# Mutating a minibinder against a Verrucomicrobiota L,D-TPase domain

The target is an L,D-TPase catalytic domain-containing protein from Verrucomicrobiota, and the sequence shown may be a single domain of it. All structures and binding outcomes here are predictions, with no experimental measurements behind them.

Target sequence: MSGPIDTVSFWDEGSASGEPFIRISLKEQKAKFYKGGTLVGISKISSGREGYNTPPGKYKILQKNADHISNIYGVWKTPDGTVVNDDVDLRKQPVPPPGLIYEGAPMPNFMRITTGGVGMHAGYIPGYPASHGCIRMPEKMSQVFFENVSIGTQVIVDP

Starting design: MMNMSYKEVAKVLVKMLEKKGIEFDEDAMEETLEENSERVEIMKENGATAQELLDYLSSVNGV

The 63-residue binder starts with a loop lying along a target strand. The backbones of binder E23 and D25 hydrogen-bond to those of target K64 and L62, while binder I22 rests on target Q63 and N65, and F24 on target Q63 and R112. From the binder's second helix, A28 meets target L62, and E31 and E35 reach target T115. Near the C-terminus, where the third helix ends, binder V60, N61 and G62 form hydrogen bonds around target R91, R112 and T115.

Each round mutates the best design so far, the incumbent, and is compared with it.

## Round 1: G62N

G62N brings a large predicted gain and becomes the incumbent. The glycine, in the binder's tail, bonds to target R112 through its backbone, whereas asparagine uses its side chain to reach the backbone of target T115. Neighbouring binder N61 gains packing against target I72 and a bond to the G116 backbone. This reseating appears to outweigh the loss of contacts from binder F24, E31 and V60 to target R112, T115 and R91, respectively.

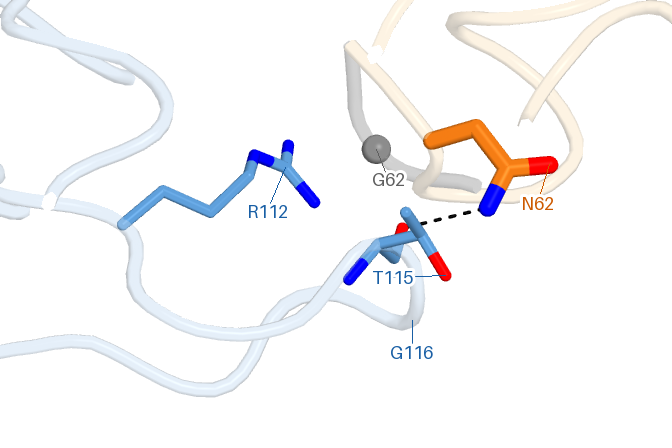
G62N near target R112, T115 and G116, with the old binder laid onto the new pose, the old side chain gray, the new one orange and target residues blue. Only one of the repeated predictions is pictured each time, with dashes for its possible hydrogen bonds; the description keeps to bonds found in a majority of the models.

## Round 2: I22T+E31S

I22T+E31S leaves predicted binding about the same, so the incumbent stays. Threonine keeps the packing against target Q63 and N65 and adds a hydrogen bond to N65. Serine gives up the glutamate's by now marginal contact with target T115. Both mutations may be neutral, or their effects may cancel.

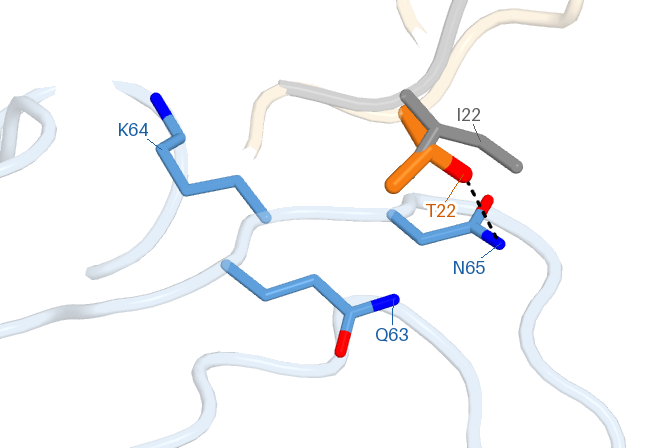
I22T beside target Q63, K64 and N65.

## Round 3: V63E

The V63E variant is expected to be a much weaker binder and is dropped. The incumbent's terminal valine bonds to target R112 through its backbone. The variant cannot be placed reliably, so its contacts are unknown. An extra negative charge beside the terminal carboxylate may be costly to bring against the target.

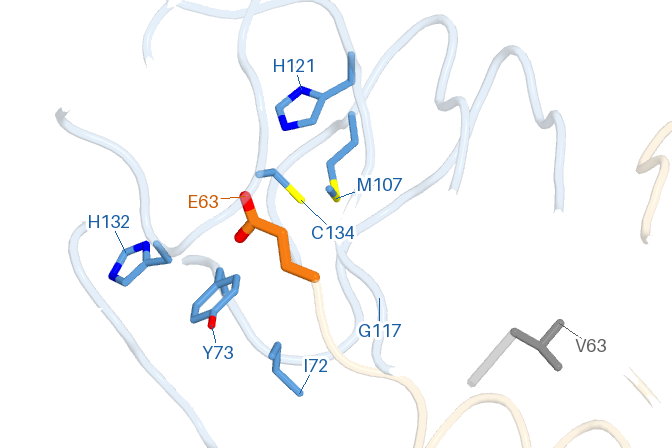
V63E laid onto the earlier design's pose, with target I72, Y73, M107, G117, H121, H132 and C134.

## Round 4: A28L

A28L underperforms in silico by a wide margin. Alanine in the second helix sits against target L62, and leucine extends to T115 as well. However, binder E35 and S58 lose their hydrogen bonds to target T115 and N71, and binder I22 leaves target Q63. The larger side chain probably wedges apart surfaces that already fit closely.

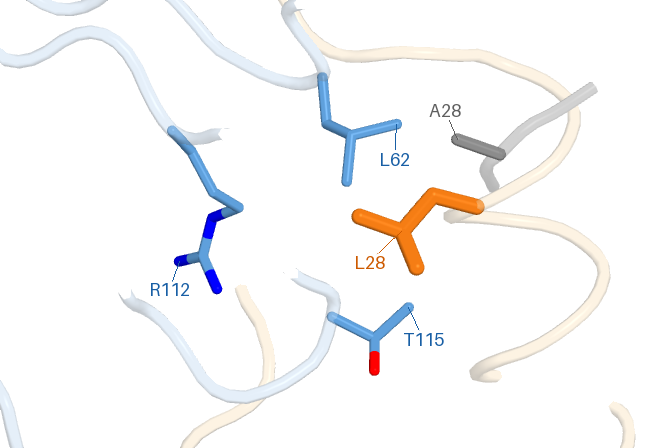
A28L with target L62, R112 and T115.

## Round 5: I22L

For I22L, the predicted effect is strongly negative. Isoleucine lies against target Q63 and N65, while the leucine variant has no dependable modelled placement. Threonine, tolerated alongside E31S, shares isoleucine's branching at the beta carbon, so this loop position may depend more on shape than on hydrophobicity.

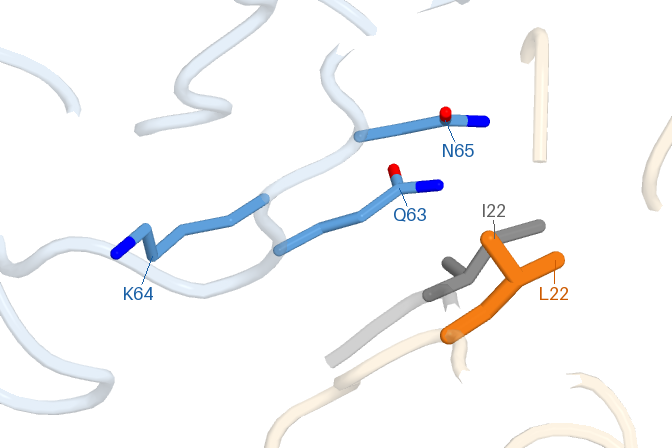
I22L beside target Q63, K64 and N65.

## Round 6: V63Y

V63Y produces a large predicted loss. Tyrosine loses the backbone bond to target R112 and only grazes N71. The starting contacts of binder F24, E31 and V60 return, but binder N61 releases target I72 and G116, and binder S58 loses its bond to target N71. The bulky ring seems to undo much of the seating that came with G62N.

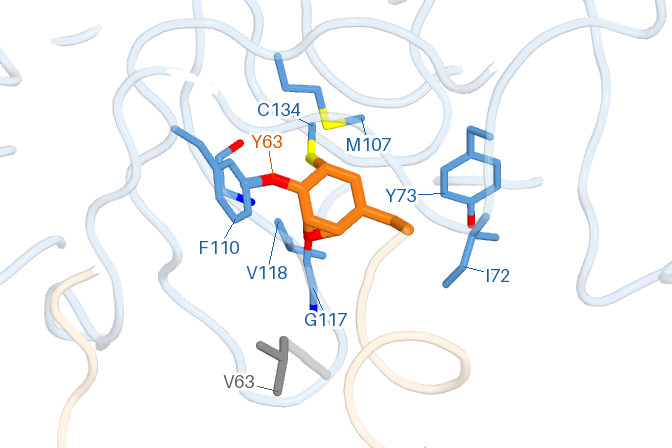
V63Y, with the old binder laid onto the new pose, among target I72, Y73, M107, F110, G117, V118, G119 and C134.

## Round 7: T32I+N61T

T32I+N61T outperforms the incumbent in silico, and both mutations carry forward. Isoleucine settles against target T115, which the threonine it replaces only brushes. At binder position 61, the backbone bond to target R112 survives, but contacts with target I72 and G116 go.

Elsewhere, binder F24 and E31 regain their packing against target R112 and T115. Binder S58 trades its bond to target N71 for packing, and binder N62 loses its bond to target T115. Better nonpolar contact along the second helix is a plausible reason for the gain, though neither mutation is tested alone.

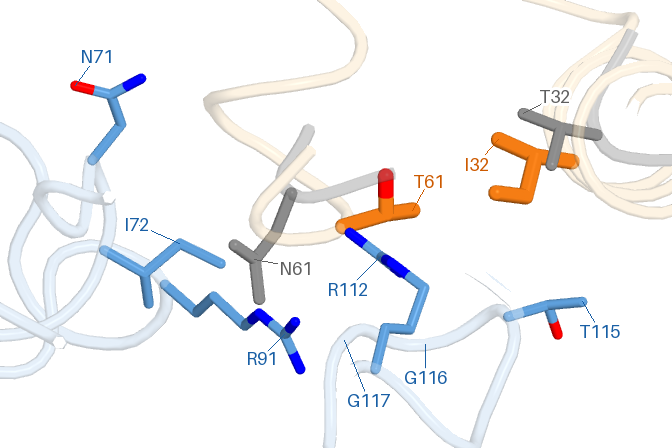
T32I+N61T with target N71, I72, R91, R112, T115, G116 and G117.

## Round 8: D25A

D25A is roughly neutral in silico and is not kept. Alanine preserves both the backbone pairing and the packing with target L62, while giving up contact with target I151. The main chain appears to do the important work at this loop position, leaving the carboxylate dispensable.

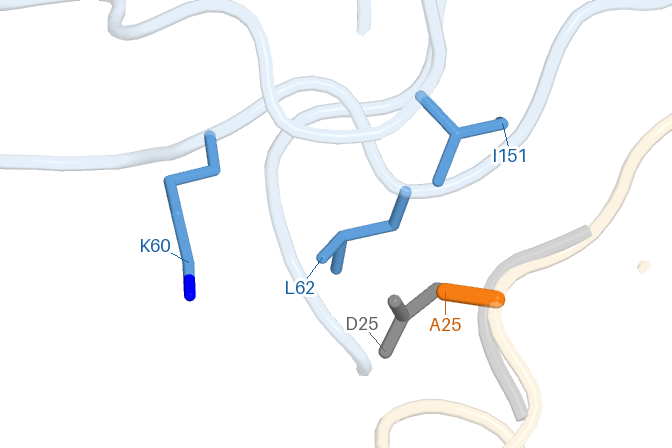
D25A near target K60, L62 and I151.

## Round 9: V63I

With V63I, the design is expected to be a stronger binder and takes over as incumbent. Both residues make only glancing contact with target Q63, H68 and R112. Isoleucine also skims target N71, where binder S58 loses its packing. These contacts do not explain the gain, although a modest aliphatic extension seems to suit the terminus better than a charge or a ring.

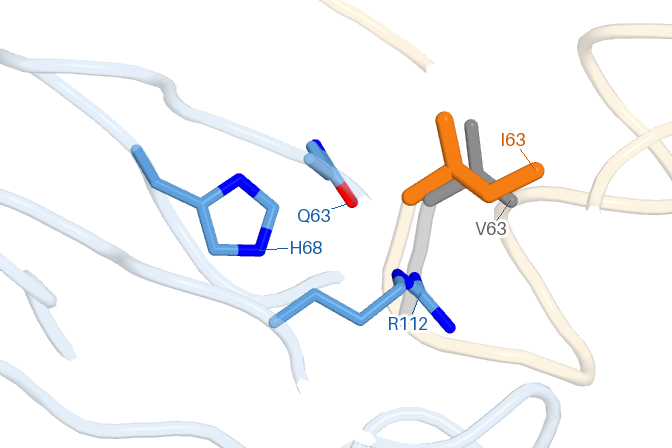
V63I with target Q63, H68 and R112.

## Round 10: E35S+S58Q

The predicted effect of E35S+S58Q is negative, and the incumbent stands. Binder E35 hydrogen-bonds to target T115, whereas the shorter serine finds no lasting partner. Binder position 58 stays peripheral, still skimming target N71 but no longer I72. The missing T115 bond is the likelier cause, but the paired mutations cannot be separated.

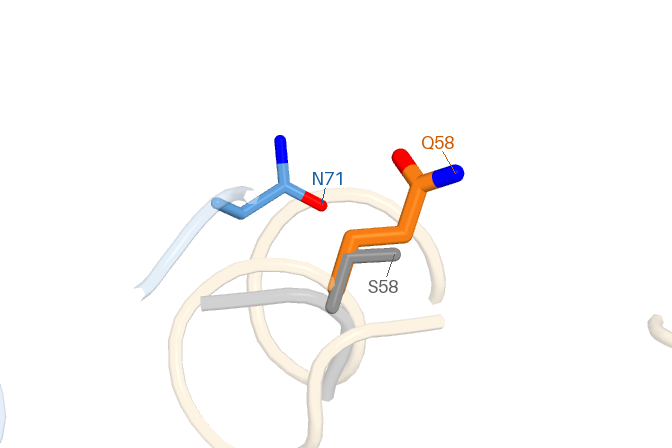
S58Q beside target N71.

## Round 11: V60W

V60W gives a predicted loss. Valine lies at the fringe of target I72, R91 and G116, while tryptophan leans on R91 and bonds to it through the backbone. The added contacts do not account for the result. Fitting a large ring here, or pinning down a flexible arginine, may cost more than it returns.

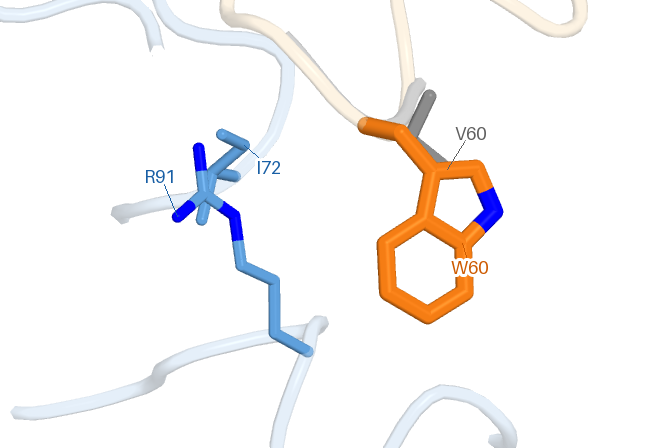
V60W next to target I72 and R91.

## Round 12: F24P

F24P is expected to make a far weaker binder. The phenyl ring's packing against target Q63 and R112 gives way to faint contact with L62 and I151. Proline also restricts the backbone between binder E23 and D25, which could strain the stretch that pairs with the target strand.

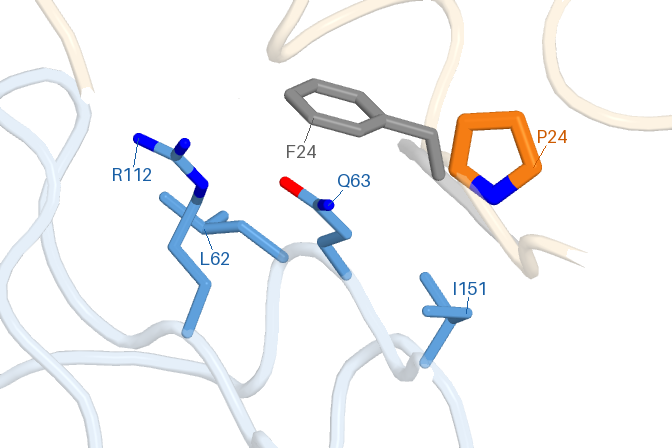
F24P with target L62, Q63, R112 and I151.

## Round 13: T61E

T61E makes no appreciable predicted difference and is not carried forward. Glutamate keeps the backbone bond to target R112 and forms a salt bridge with target R91, as binder E23 does with target K64. Meanwhile, binder N62 exchanges its bond to target S70 and packing against G117 for contacts with N71 and I72. The new charge pairs may be offset by that shift, or by the cost of shedding water.

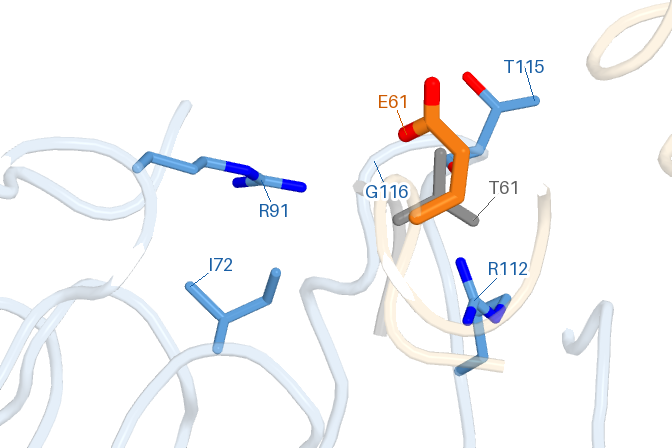
T61E among target I72, R91, R112, T115 and G116.

## Round 14: E23R+S59D

E23R+S59D underperforms in silico. Arginine retains the backbone pairing with target K64 and the contact with I151, but no longer packs against the lysine, plausibly because like charges repel. Aspartate at binder position 59 stays as loosely associated with target N71 and I72 as serine is. Its added charge could also contribute, so the loss cannot be assigned to either mutation.

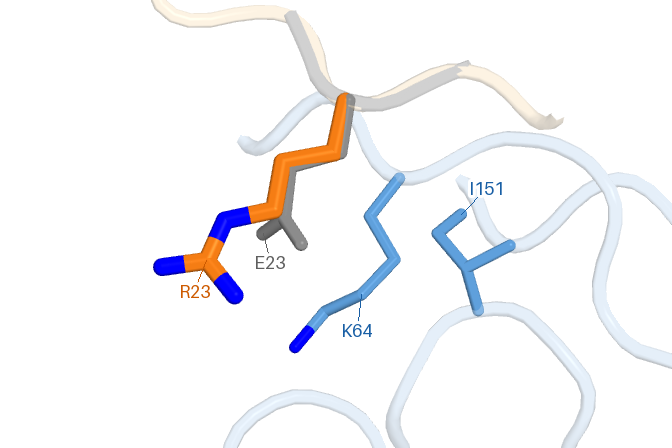
E23R beside target K64 and I151.

## Round 15: F24H

F24H results in a predicted loss. Histidine still lies against target Q63 but loses R112, and new packing between binder N62 and target I72 does not compensate. The smaller, more polar ring probably covers this patch less well. Keeping a ring and an ordinary backbone may be why it fares better than proline.

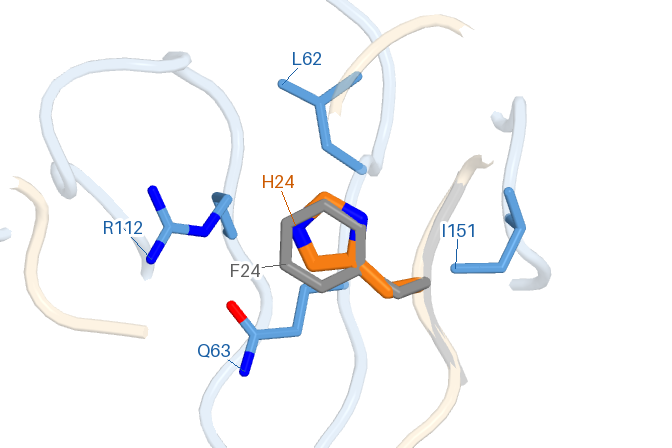
F24H with target L62, Q63, R112 and I151.

## Round 16: I32Q

I32Q has a strongly negative predicted effect. Both side chains rest against target T115, so the contacts alone offer no explanation. Glutamine may put a polar amide in a sheltered spot without suitable hydrogen-bond partners, or support the binder's own fold less well.

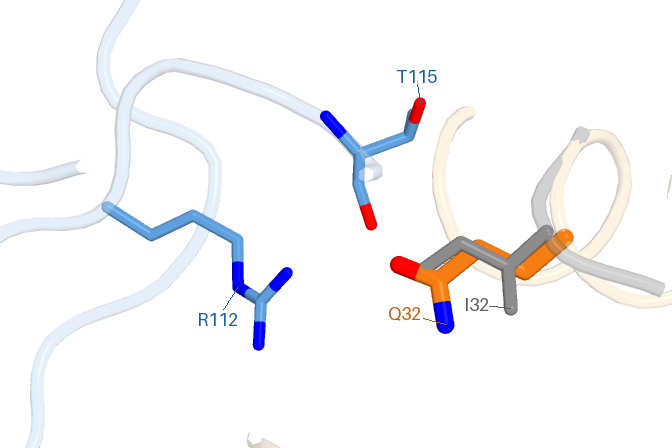
I32Q near target R112 and T115.

## Round 17: T61A

T61A performs on a par with the incumbent in silico and is not kept. The backbone bond to target R112 persists, as it does with every residue tried here. Binder N62 shifts its packing from target G117 to I72, and both it and binder I63 gain bonds to target N71. The threonine side chain therefore seems to contribute little of its own.

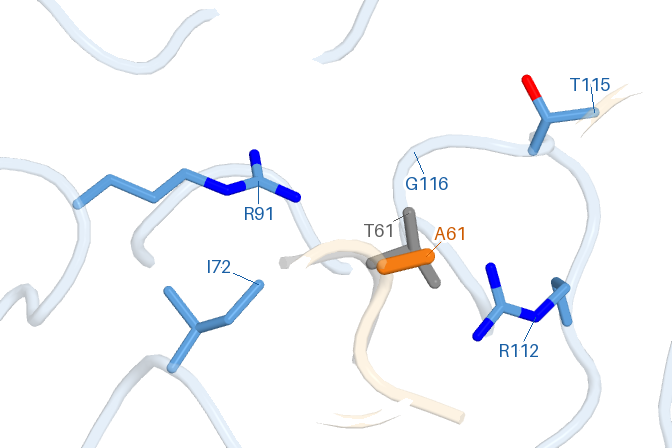
T61A among target I72, R91, R112, T115 and G116.

## Round 18: S58G

Predicted binding is essentially unchanged by S58G, and the incumbent stays. Serine and glycine both sit at the edge of target N71 and I72, so removing the side chain appears to cost little. A salt bridge forms between binder E23 and target K64, again without a net predicted benefit.

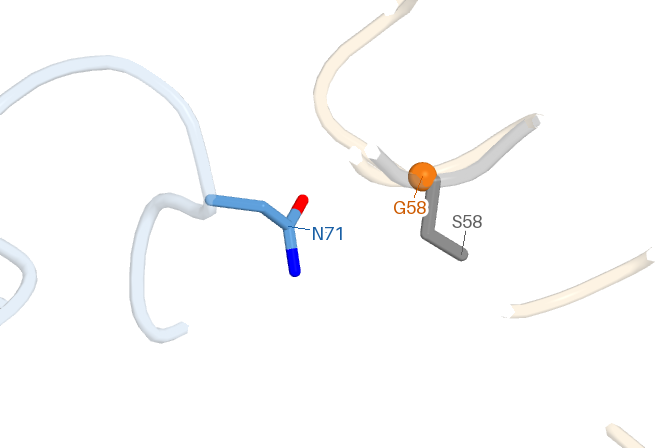
S58G beside target N71.

## The final design

The best design is the incumbent from round 9, carrying T32I+N61T+N62's parent mutation G62N along with V63I. It is expected to be a much stronger binder than the start, and its interface is modelled with confidence.

Final sequence: MMNMSYKEVAKVLVKMLEKKGIEFDEDAMEEILEENSERVEIMKENGATAQELLDYLSSVTNI

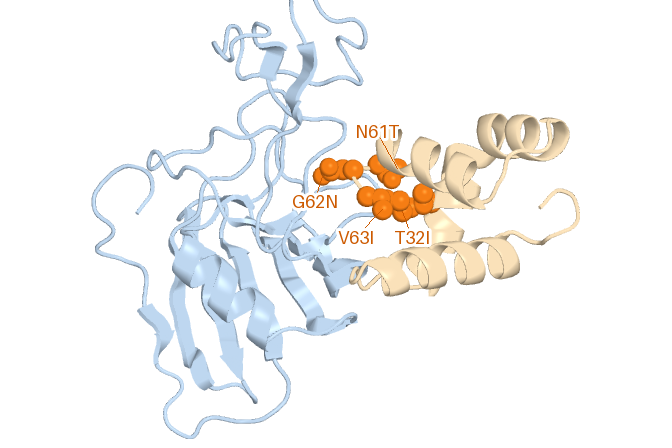
The whole final complex, with the target pale blue, the binder pale orange and the side chains that differ from the start as orange spheres.

## What this target wants from a binder

The predictions favor a loop that pairs its backbone with target L62 and K64 through binder positions 25 and 23. Alanine serves at 25 as well as aspartate, despite the final design's salt bridge from D25 to target K60. Neighbouring side chains are more demanding: a beta-branched residue suits 22, against target Q63 and N65, and phenylalanine suits 24, against target Q63 and R112.

Along the second helix, they favor a small alanine at 28 facing target L62 and a hydrophobic isoleucine at 32 facing T115. Glutamates at binder positions 23 and 35 look worth keeping, though that evidence comes from paired mutations.

In the tail, they favor asparagine at 62, which ends up hydrogen-bonded to target H68, S70, R112 and G117, followed by an aliphatic isoleucine at 63. Binder position 61 holds target R112 through its backbone and accepts threonine, alanine or glutamate.

The predictions disfavor leucine at binder position 22, proline or histidine at 24, extra bulk at 28 or 60, a polar amide at 32, and glutamate or tyrosine at 63. Added contacts and salt bridges do not by themselves bring a predicted gain.